Designing a nanobody against a VOC domain-containing protein

The target is a VOC domain-containing protein from Actinomycetes. The site consists mostly of loops, with some strand and helix residues, and mixes charged and hydrophobic side chains.

Target sequence: MSDTPDVGFNGVHHLSLTVTDLEASVAWYQRVFRTERLDVKIPHYGRKETGYSVLLPEPRSGLIFGLHTNTGNRGEPFDEARTGLDHVSFSVASRDDLVAWTVWLDSLGIDHTGVVDETDPIVYSTVVFRDPDNIQLELIVAS

Starting nanobody (VHH): DVQLVESGGGLVQPGGSLRLSCAASESISNFKILAWYRQGPGEQRELVAVIFLNGYSLYADSVKGRFTISRDNAKNMVYLLMSNLRPEDTAVYYCNRLPEDPWGQGTQVTVSS

Co-folded model of the target and the binder:
Amino acid sequence: MSDTPDVGFNGVHHLSLTVTDLEASVAWYQRVFRTERLDVKIPHYGRKETGYSVLLPEPRSGLIFGLHTNTGNRGEPFDEARTGLDHVSFSVASRDDLVAWTVWLDSLGIDHTGVVDETDPIVYSTVVFRDPDNIQLELIVAS
Amino acid sequence: DVQLVESGGGLVQPGGSLRLSCAASESISNFKILAWYRQGPGEQRELVAVIFLNGYSLYADSVKGRFTISRDNAKNMVYLLMSNLRPEDTAVYYCNRLPEDPWGQGTQVTVSS
Repeated sequence: MSDTPDVGFNGVHHLSLTVTDLEASVAWYQRVFRTERLDVKIPHYGRKETGYSVLLPEPRSGLIFGLHTNTGNRGEPFDEARTGLDHVSFSVASRDDLVAWTVWLDSLGIDHTGVVDETDPIVYSTVVFRDPDNIQLELIVAS
Repeated sequence: DVQLVESGGGLVQPGGSLRLSCAASESISNFKILAWYRQGPGEQRELVAVIFLNGYSLYADSVKGRFTISRDNAKNMVYLLMSNLRPEDTAVYYCNRLPEDPWGQGTQVTVSS
């Protein structure tokens, strides 16, 4: 048996996103995901002069959204063709939950794909939409 | 449908301490987040402390270093230990898991000479 250390992790602790308009995005994420806002500014580790994050705990999942301002941000929209993040995907329990999400997004005036069902190469259903900076957000059920 | 009942408030002088308690009507073992909020006179309710299922906690800057949130899943209790209290901490304090759930009566904390 090798002497491999017992290393692991317990899933995703938080999701951190750089945004172009911090307060607009905070309001948008609070509205869409029904998060709380914790009144705290978390400076960037090792680069405090470049900005900070605000924390939006989502109480149903326990996920924390961190929304960041950064002095290096040039104000351009998200583009998944650039090296880095393509999208973020959040699981829901059922296809009915996806349908409920489309109704919710409609009520907020947020464009989305509707429920898209795929079977090849794997079976899943999704709803895709965009935040104010065009960051790609996805809800998924995979059976 | 979860009832959370706050207690432990009172009148205290600046620099004093209080322990707030929050008793749940059912098991809190599956609640991902539990939180303390406060609402001062003429103000909107604000989140002051959050505790996660694994015991990790986060605080608003206004209370960081002075308040400690904790949870006891076995007893279905959430606590807020408040130290070095200031007049601006005067508020009704509430405990909740989901902001859309019914709010309890809260517990009044008054920091005054």

All structures, and all judgments of whether a change strengthens, weakens or preserves binding, are computed rather than measured. Numbering is sequential along each chain and follows no antibody scheme. Each mutant is made from and compared with the working design, meaning the best so far.

The first mutant changes Y to E at position 56, in CDR2, and is predicted to bind better. The tyrosine rests against target H13. Glutamate keeps that contact and adds a hydrogen bond, which plausibly outweighs the loss of contact between binder L58 and target L55, since a carboxylate is a good acceptor for histidine. This becomes the working design.

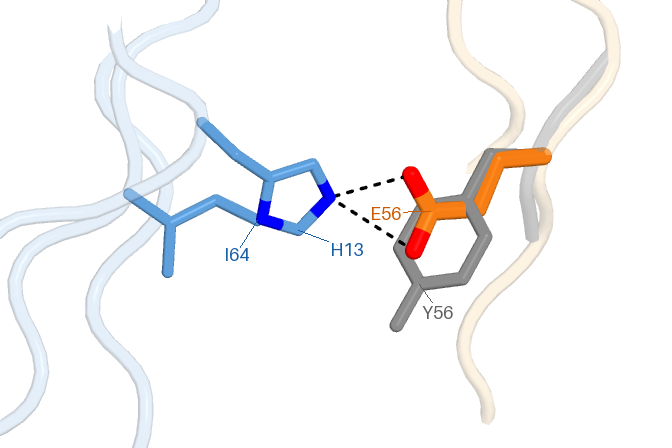
Y to E at position 56 near target H13 and I64, with the old side chain gray, the new one orange and target residues blue. Only one of the repeated predictions is pictured each time, with dashes for its possible hydrogen bonds; the description keeps to bonds found in a majority of the models.

The model suggests that L to G at position 98 with P to W at position 99, both in CDR3, lowers affinity. Leucine lies against target P59 and R60, whereas glycine only grazes the surface. Tryptophan makes a backbone hydrogen bond to target E36 but gives up proline's packing, and binder E100 loses its salt bridge to target R60. A more flexible loop may add to the cost.

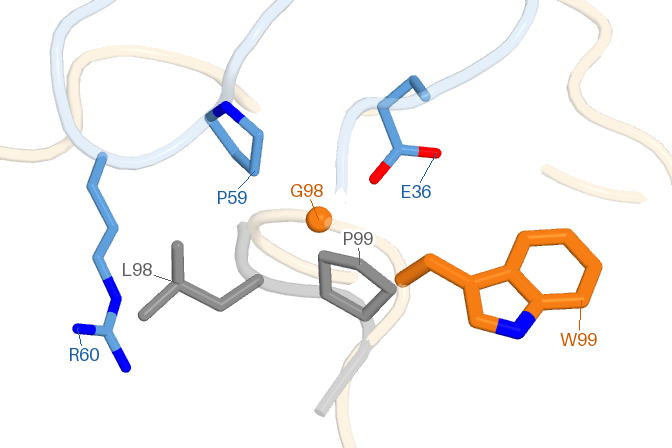
L to G at position 98 and P to W at position 99, with target E36, P59 and R60.

A mutant with F to V at position 52, in CDR2, and L to R at position 98 is expected to lose a great deal of affinity. The original residues cover target G62 and I64, and P59 and R60, respectively. The mutant cannot be placed reliably on the target, so lost hydrophobic packing is only a guess.

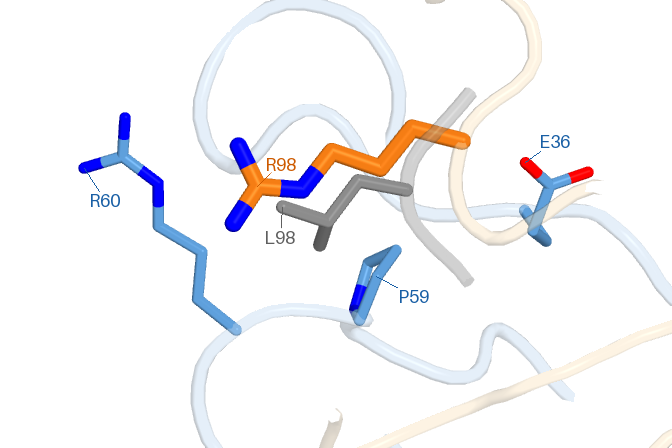
L to R at position 98, with target E36, P59 and R60.

For I to M at position 33, in CDR1, with F to M at position 52, the prediction is an affinity gain. Isoleucine touches target P59 and G62, and methionine reaches P57 and E58 as well. Binder M52 keeps target G62 but lets go of I64, while binder L58 slips off target L38. The reach of an unbranched side chain at 33 may explain the gain, though neither substitution is tested alone. Both enter the working design.

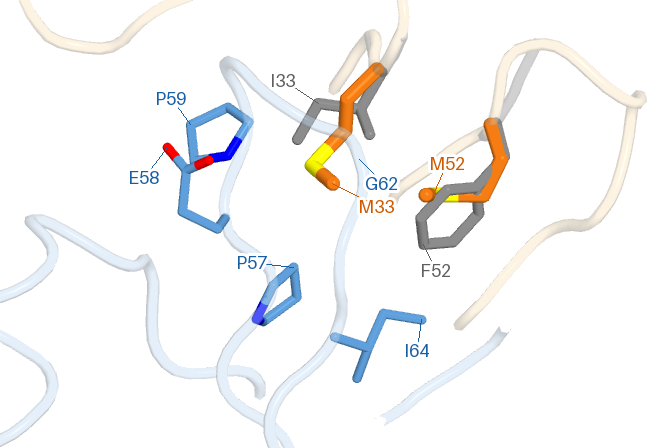
I to M at position 33 and F to M at position 52, with target P57, E58, P59, G62 and I64.

Introducing L to N at position 58 and Y to R at position 59, both in CDR2, lowers predicted binding. Leucine only skims target L38 and I64, and asparagine actually gains contact with target L55. Position 59 stays marginal, so the contacts do not explain the loss.

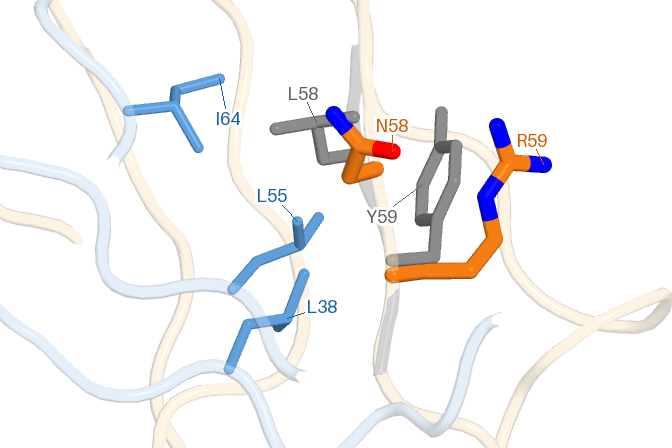
L to N at position 58 and Y to R at position 59, with target L38, L55 and I64.

With L to M at position 98, the nanobody is predicted to bind about as before. Methionine covers target P59 and R60 as leucine does, fitting an exchange between hydrophobic residues of similar size, although binder Y37 loses its hydrogen bond to target E36. The working design keeps leucine.

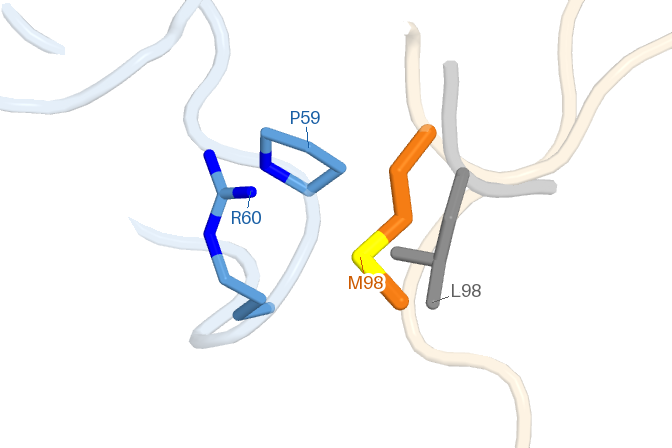
L to M at position 98, with target P59 and R60.

The model suggests that Y to F at position 59 leaves affinity about where it is. Either ring only brushes target L38 and V40, so the hydroxyl appears dispensable. Tyrosine stays.

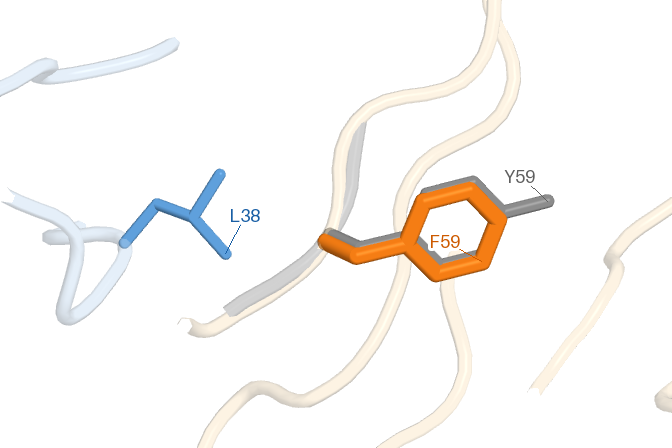
Y to F at position 59, with target L38.

The mutant combining Y to D at position 59 and P to K at position 99 is expected to lose affinity. Locally little changes: position 59 remains peripheral, and lysine, like proline, lies against target E36. Elsewhere, despite some new contacts, binder M52 leaves target G62, and target R60 loses both its packing with binder L98 and its salt bridge with binder E100. These indirect losses may be responsible.

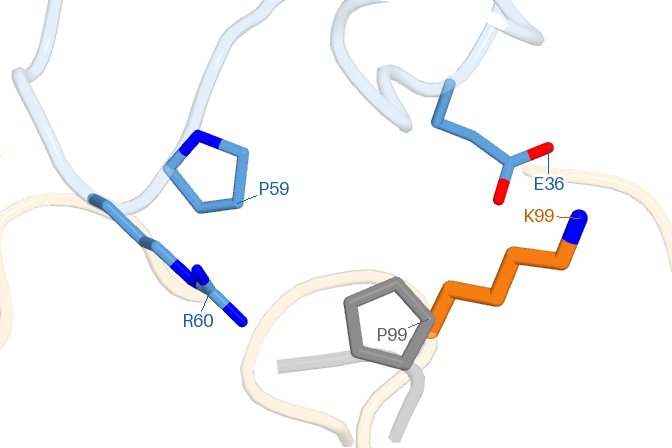
P to K at position 99, with target E36, P59 and R60.

For M to L at position 33 with E to Y at position 100, in CDR3, the prediction is a large affinity loss. Methionine spans target P57, E58, P59 and G62, while leucine retains only G62. Tyrosine cannot replace the salt bridge to target R60 and finds no lasting partner. Both losses could contribute.

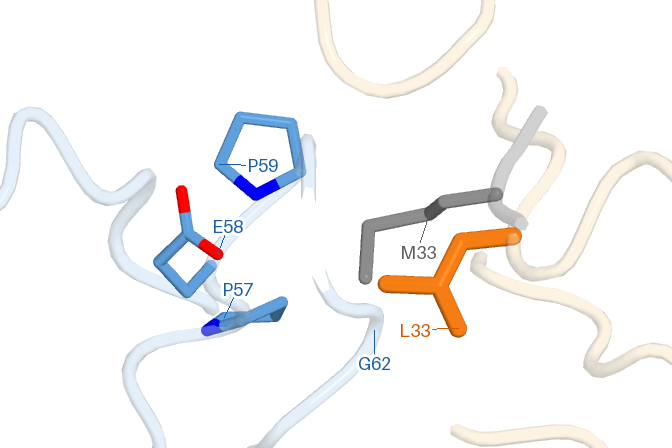
M to L at position 33, with target P57, E58, P59 and G62.

Introducing E to S at position 100 lowers computed binding. Short, neutral serine gives up the salt bridge to target R60 and makes no stable contact in return. Because this substitution comes alone and other contacts hold, it offers direct evidence that the charge pair matters.

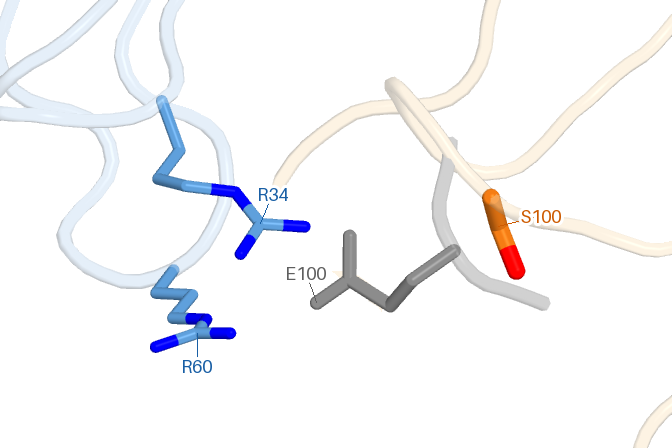
E to S at position 100, with target R34 and R60.

With L to V at position 98 and E to R at position 100, the nanobody is predicted to bind far worse. Valine keeps target P59 but trades R60 for E36. Arginine breaks the salt bridge and scarcely reaches target E36. Repulsion from target R60 may deepen the loss, though valine's share cannot be separated.

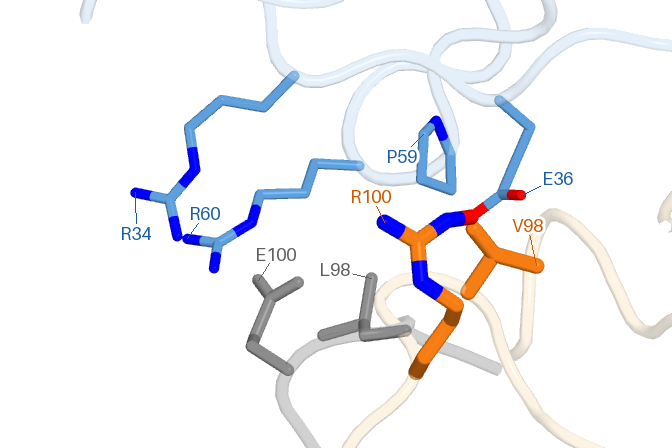
L to V at position 98 and E to R at position 100, with target R34, E36, P59 and R60.

The model suggests that L to I at position 98 with P to R at position 99 raises affinity. Isoleucine keeps target P59 and exchanges R60 for T35. Where proline meets only target E36, arginine lies along R34, T35 and E36 and hydrogen bonds to the backbone of Q30 and T35. Its guanidinium group offers several donors to backbone carbonyls, which may explain why it makes bonds that lysine does not. The gain belongs to the pair, and both join the working design.

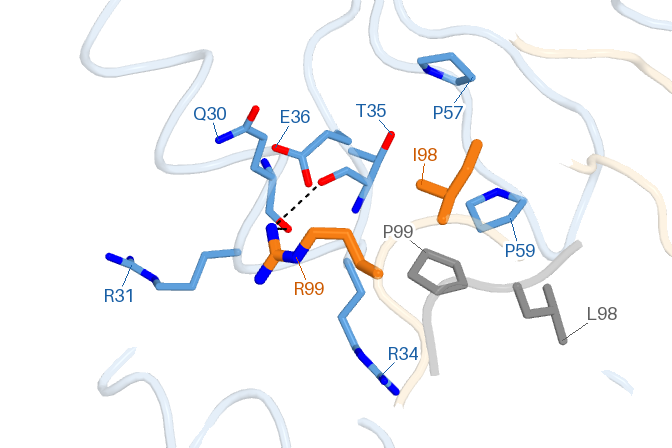
L to I at position 98 and P to R at position 99, with target Q30, R31, R34, T35, E36, P57 and P59.

On this background, the mutant with Y to F at position 59 is expected to keep about the same affinity. Contact with target L38 and V40 is again faint with either ring, and the substitution is not adopted.

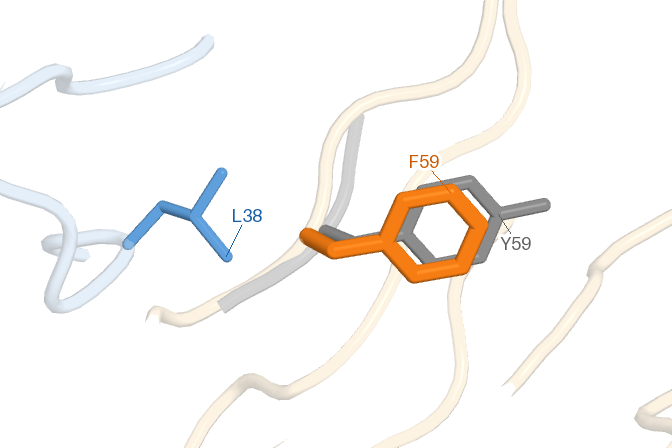
Y to F at position 59, with target L38.

For M to W at position 33, the prediction is a steep drop in affinity. Tryptophan holds target P57 and P59 but loses E58 and G62. Binder I98 also comes away from target T35 and P59, and binder L47 from target P57. The bulky, rigid ring probably props the surfaces apart.

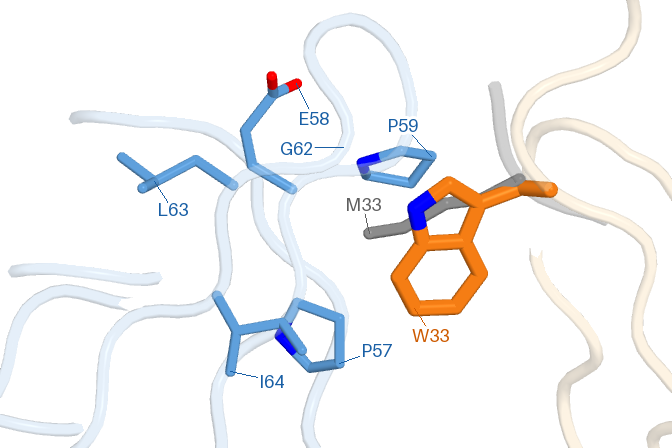
M to W at position 33, with target P57, E58, P59, G62, L63 and I64.

Introducing L to N at position 58 and R to L at position 97, in CDR3, sharply lowers predicted binding. In the working design, binder L58 sits against target L38 and L55, while binder R97 hardly meets target P59. No dependable complex emerges for the mutant. Both mutants carrying N58 lose ground, hinting that a polar residue suits this patch poorly, but each has a second substitution.

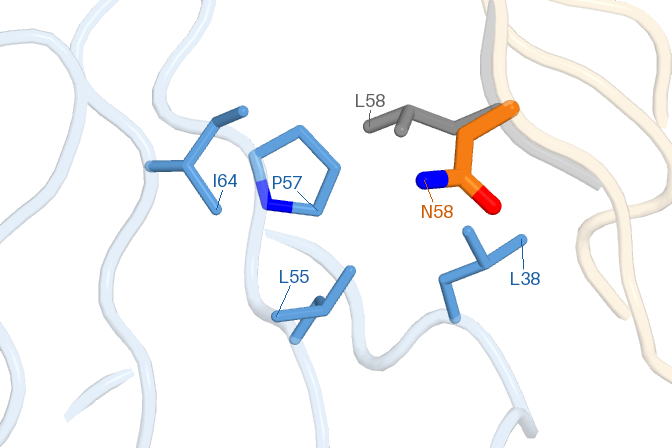
L to N at position 58, laid onto the earlier design's pose, with target L38, L55, P57 and I64.

With E to P at position 56 and L to K at position 58, the nanobody is predicted to bind much more weakly. Its placement is too uncertain to assign contacts. By inference, proline removes the hydrogen bond to target H13, and lysine brings a charge to hydrophobic target L38 and L55.

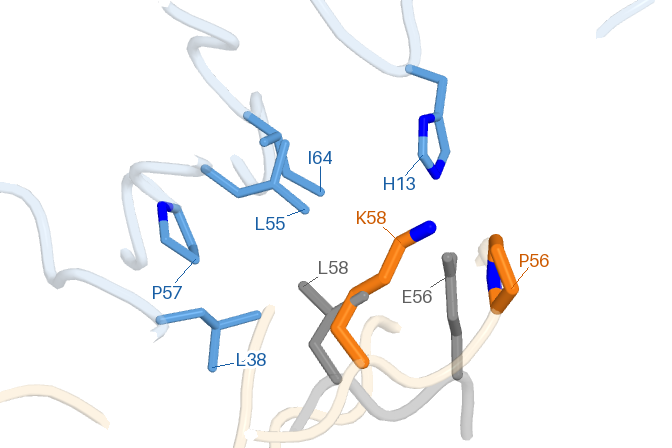
E to P at position 56 and L to K at position 58, with target H13, L38, L55, P57 and I64.

The model suggests that Y to L at position 59 leaves affinity essentially unchanged. Leucine, like tyrosine, only grazes target L38 and V40, so an aromatic ring seems unnecessary. Binder I98 loses contact with target T35 at no evident cost. The working design retains tyrosine.

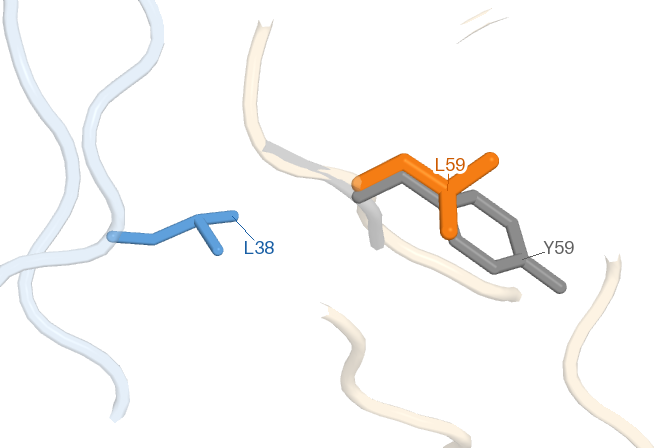
Y to L at position 59, with target L38.

The mutant with K to P at position 32, in CDR1, and E to D at position 56 is expected to lose affinity. Position 32 only skirts the target around P59 and R60 either way. Aspartate keeps the charge but loses the hydrogen bond to target H13, probably because it is one methylene shorter. Binder I98 also leaves target T35, and an effect of proline on the loop cannot be excluded.

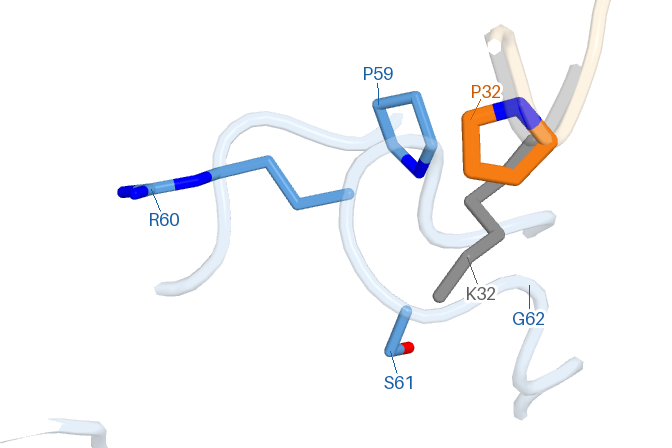
K to P at position 32, with target P59, R60, S61 and G62.

The best design overall carries I to M at position 33, F to M at 52, Y to E at 56, L to I at 98 and P to R at 99. It is predicted to bind far better than the starting nanobody, and its interface is modelled with confidence.

Final sequence: DVQLVESGGGLVQPGGSLRLSCAASESISNFKMLAWYRQGPGEQRELVAVIMLNGESLYADSVKGRFTISRDNAKNMVYLLMSNLRPEDTAVYYCNRIREDPWGQGTQVTVSS

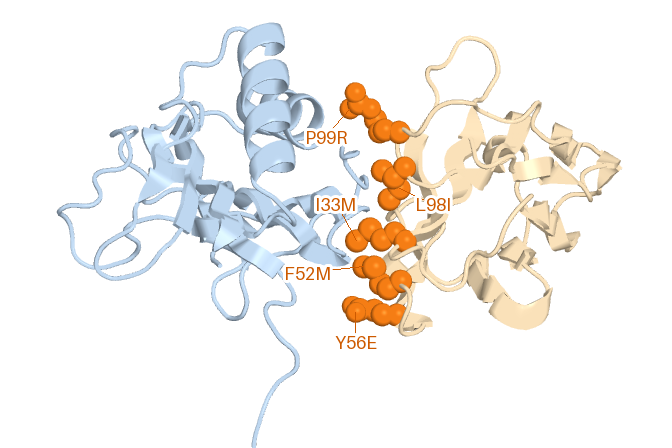
The final complex, with the target pale blue, the binder pale orange and side chains that differ from the start as orange spheres.

Against this target, the predictions favor a CDR3 with a medium-sized hydrophobic residue at 98 against target P59, arginine at 99 reaching the backbone of target Q30 and T35, and glutamate at 100 paired with target R60. They favor flexible methionine at 33 along target P57 to P59 and G62, accompanied by methionine at 52 on target I64. Position 56 does best with glutamate, long enough to hydrogen bond to target H13, and position 58 with leucine against target L38 and L55. In the binder framework, Y37 hydrogen bonds to target E36, L47 covers target E36, L38 and P57, and D61 bonds to the backbone of target D39 and K41, though none is tested by substitution.

Position 59 tolerates phenylalanine or leucine without benefit. The predictions argue most directly against tryptophan at 33 and removing the negative charge at 100. From paired substitutions, and so less certainly, they also discourage glycine or arginine at 98, aspartate or proline at 56, and polar or charged residues at 58.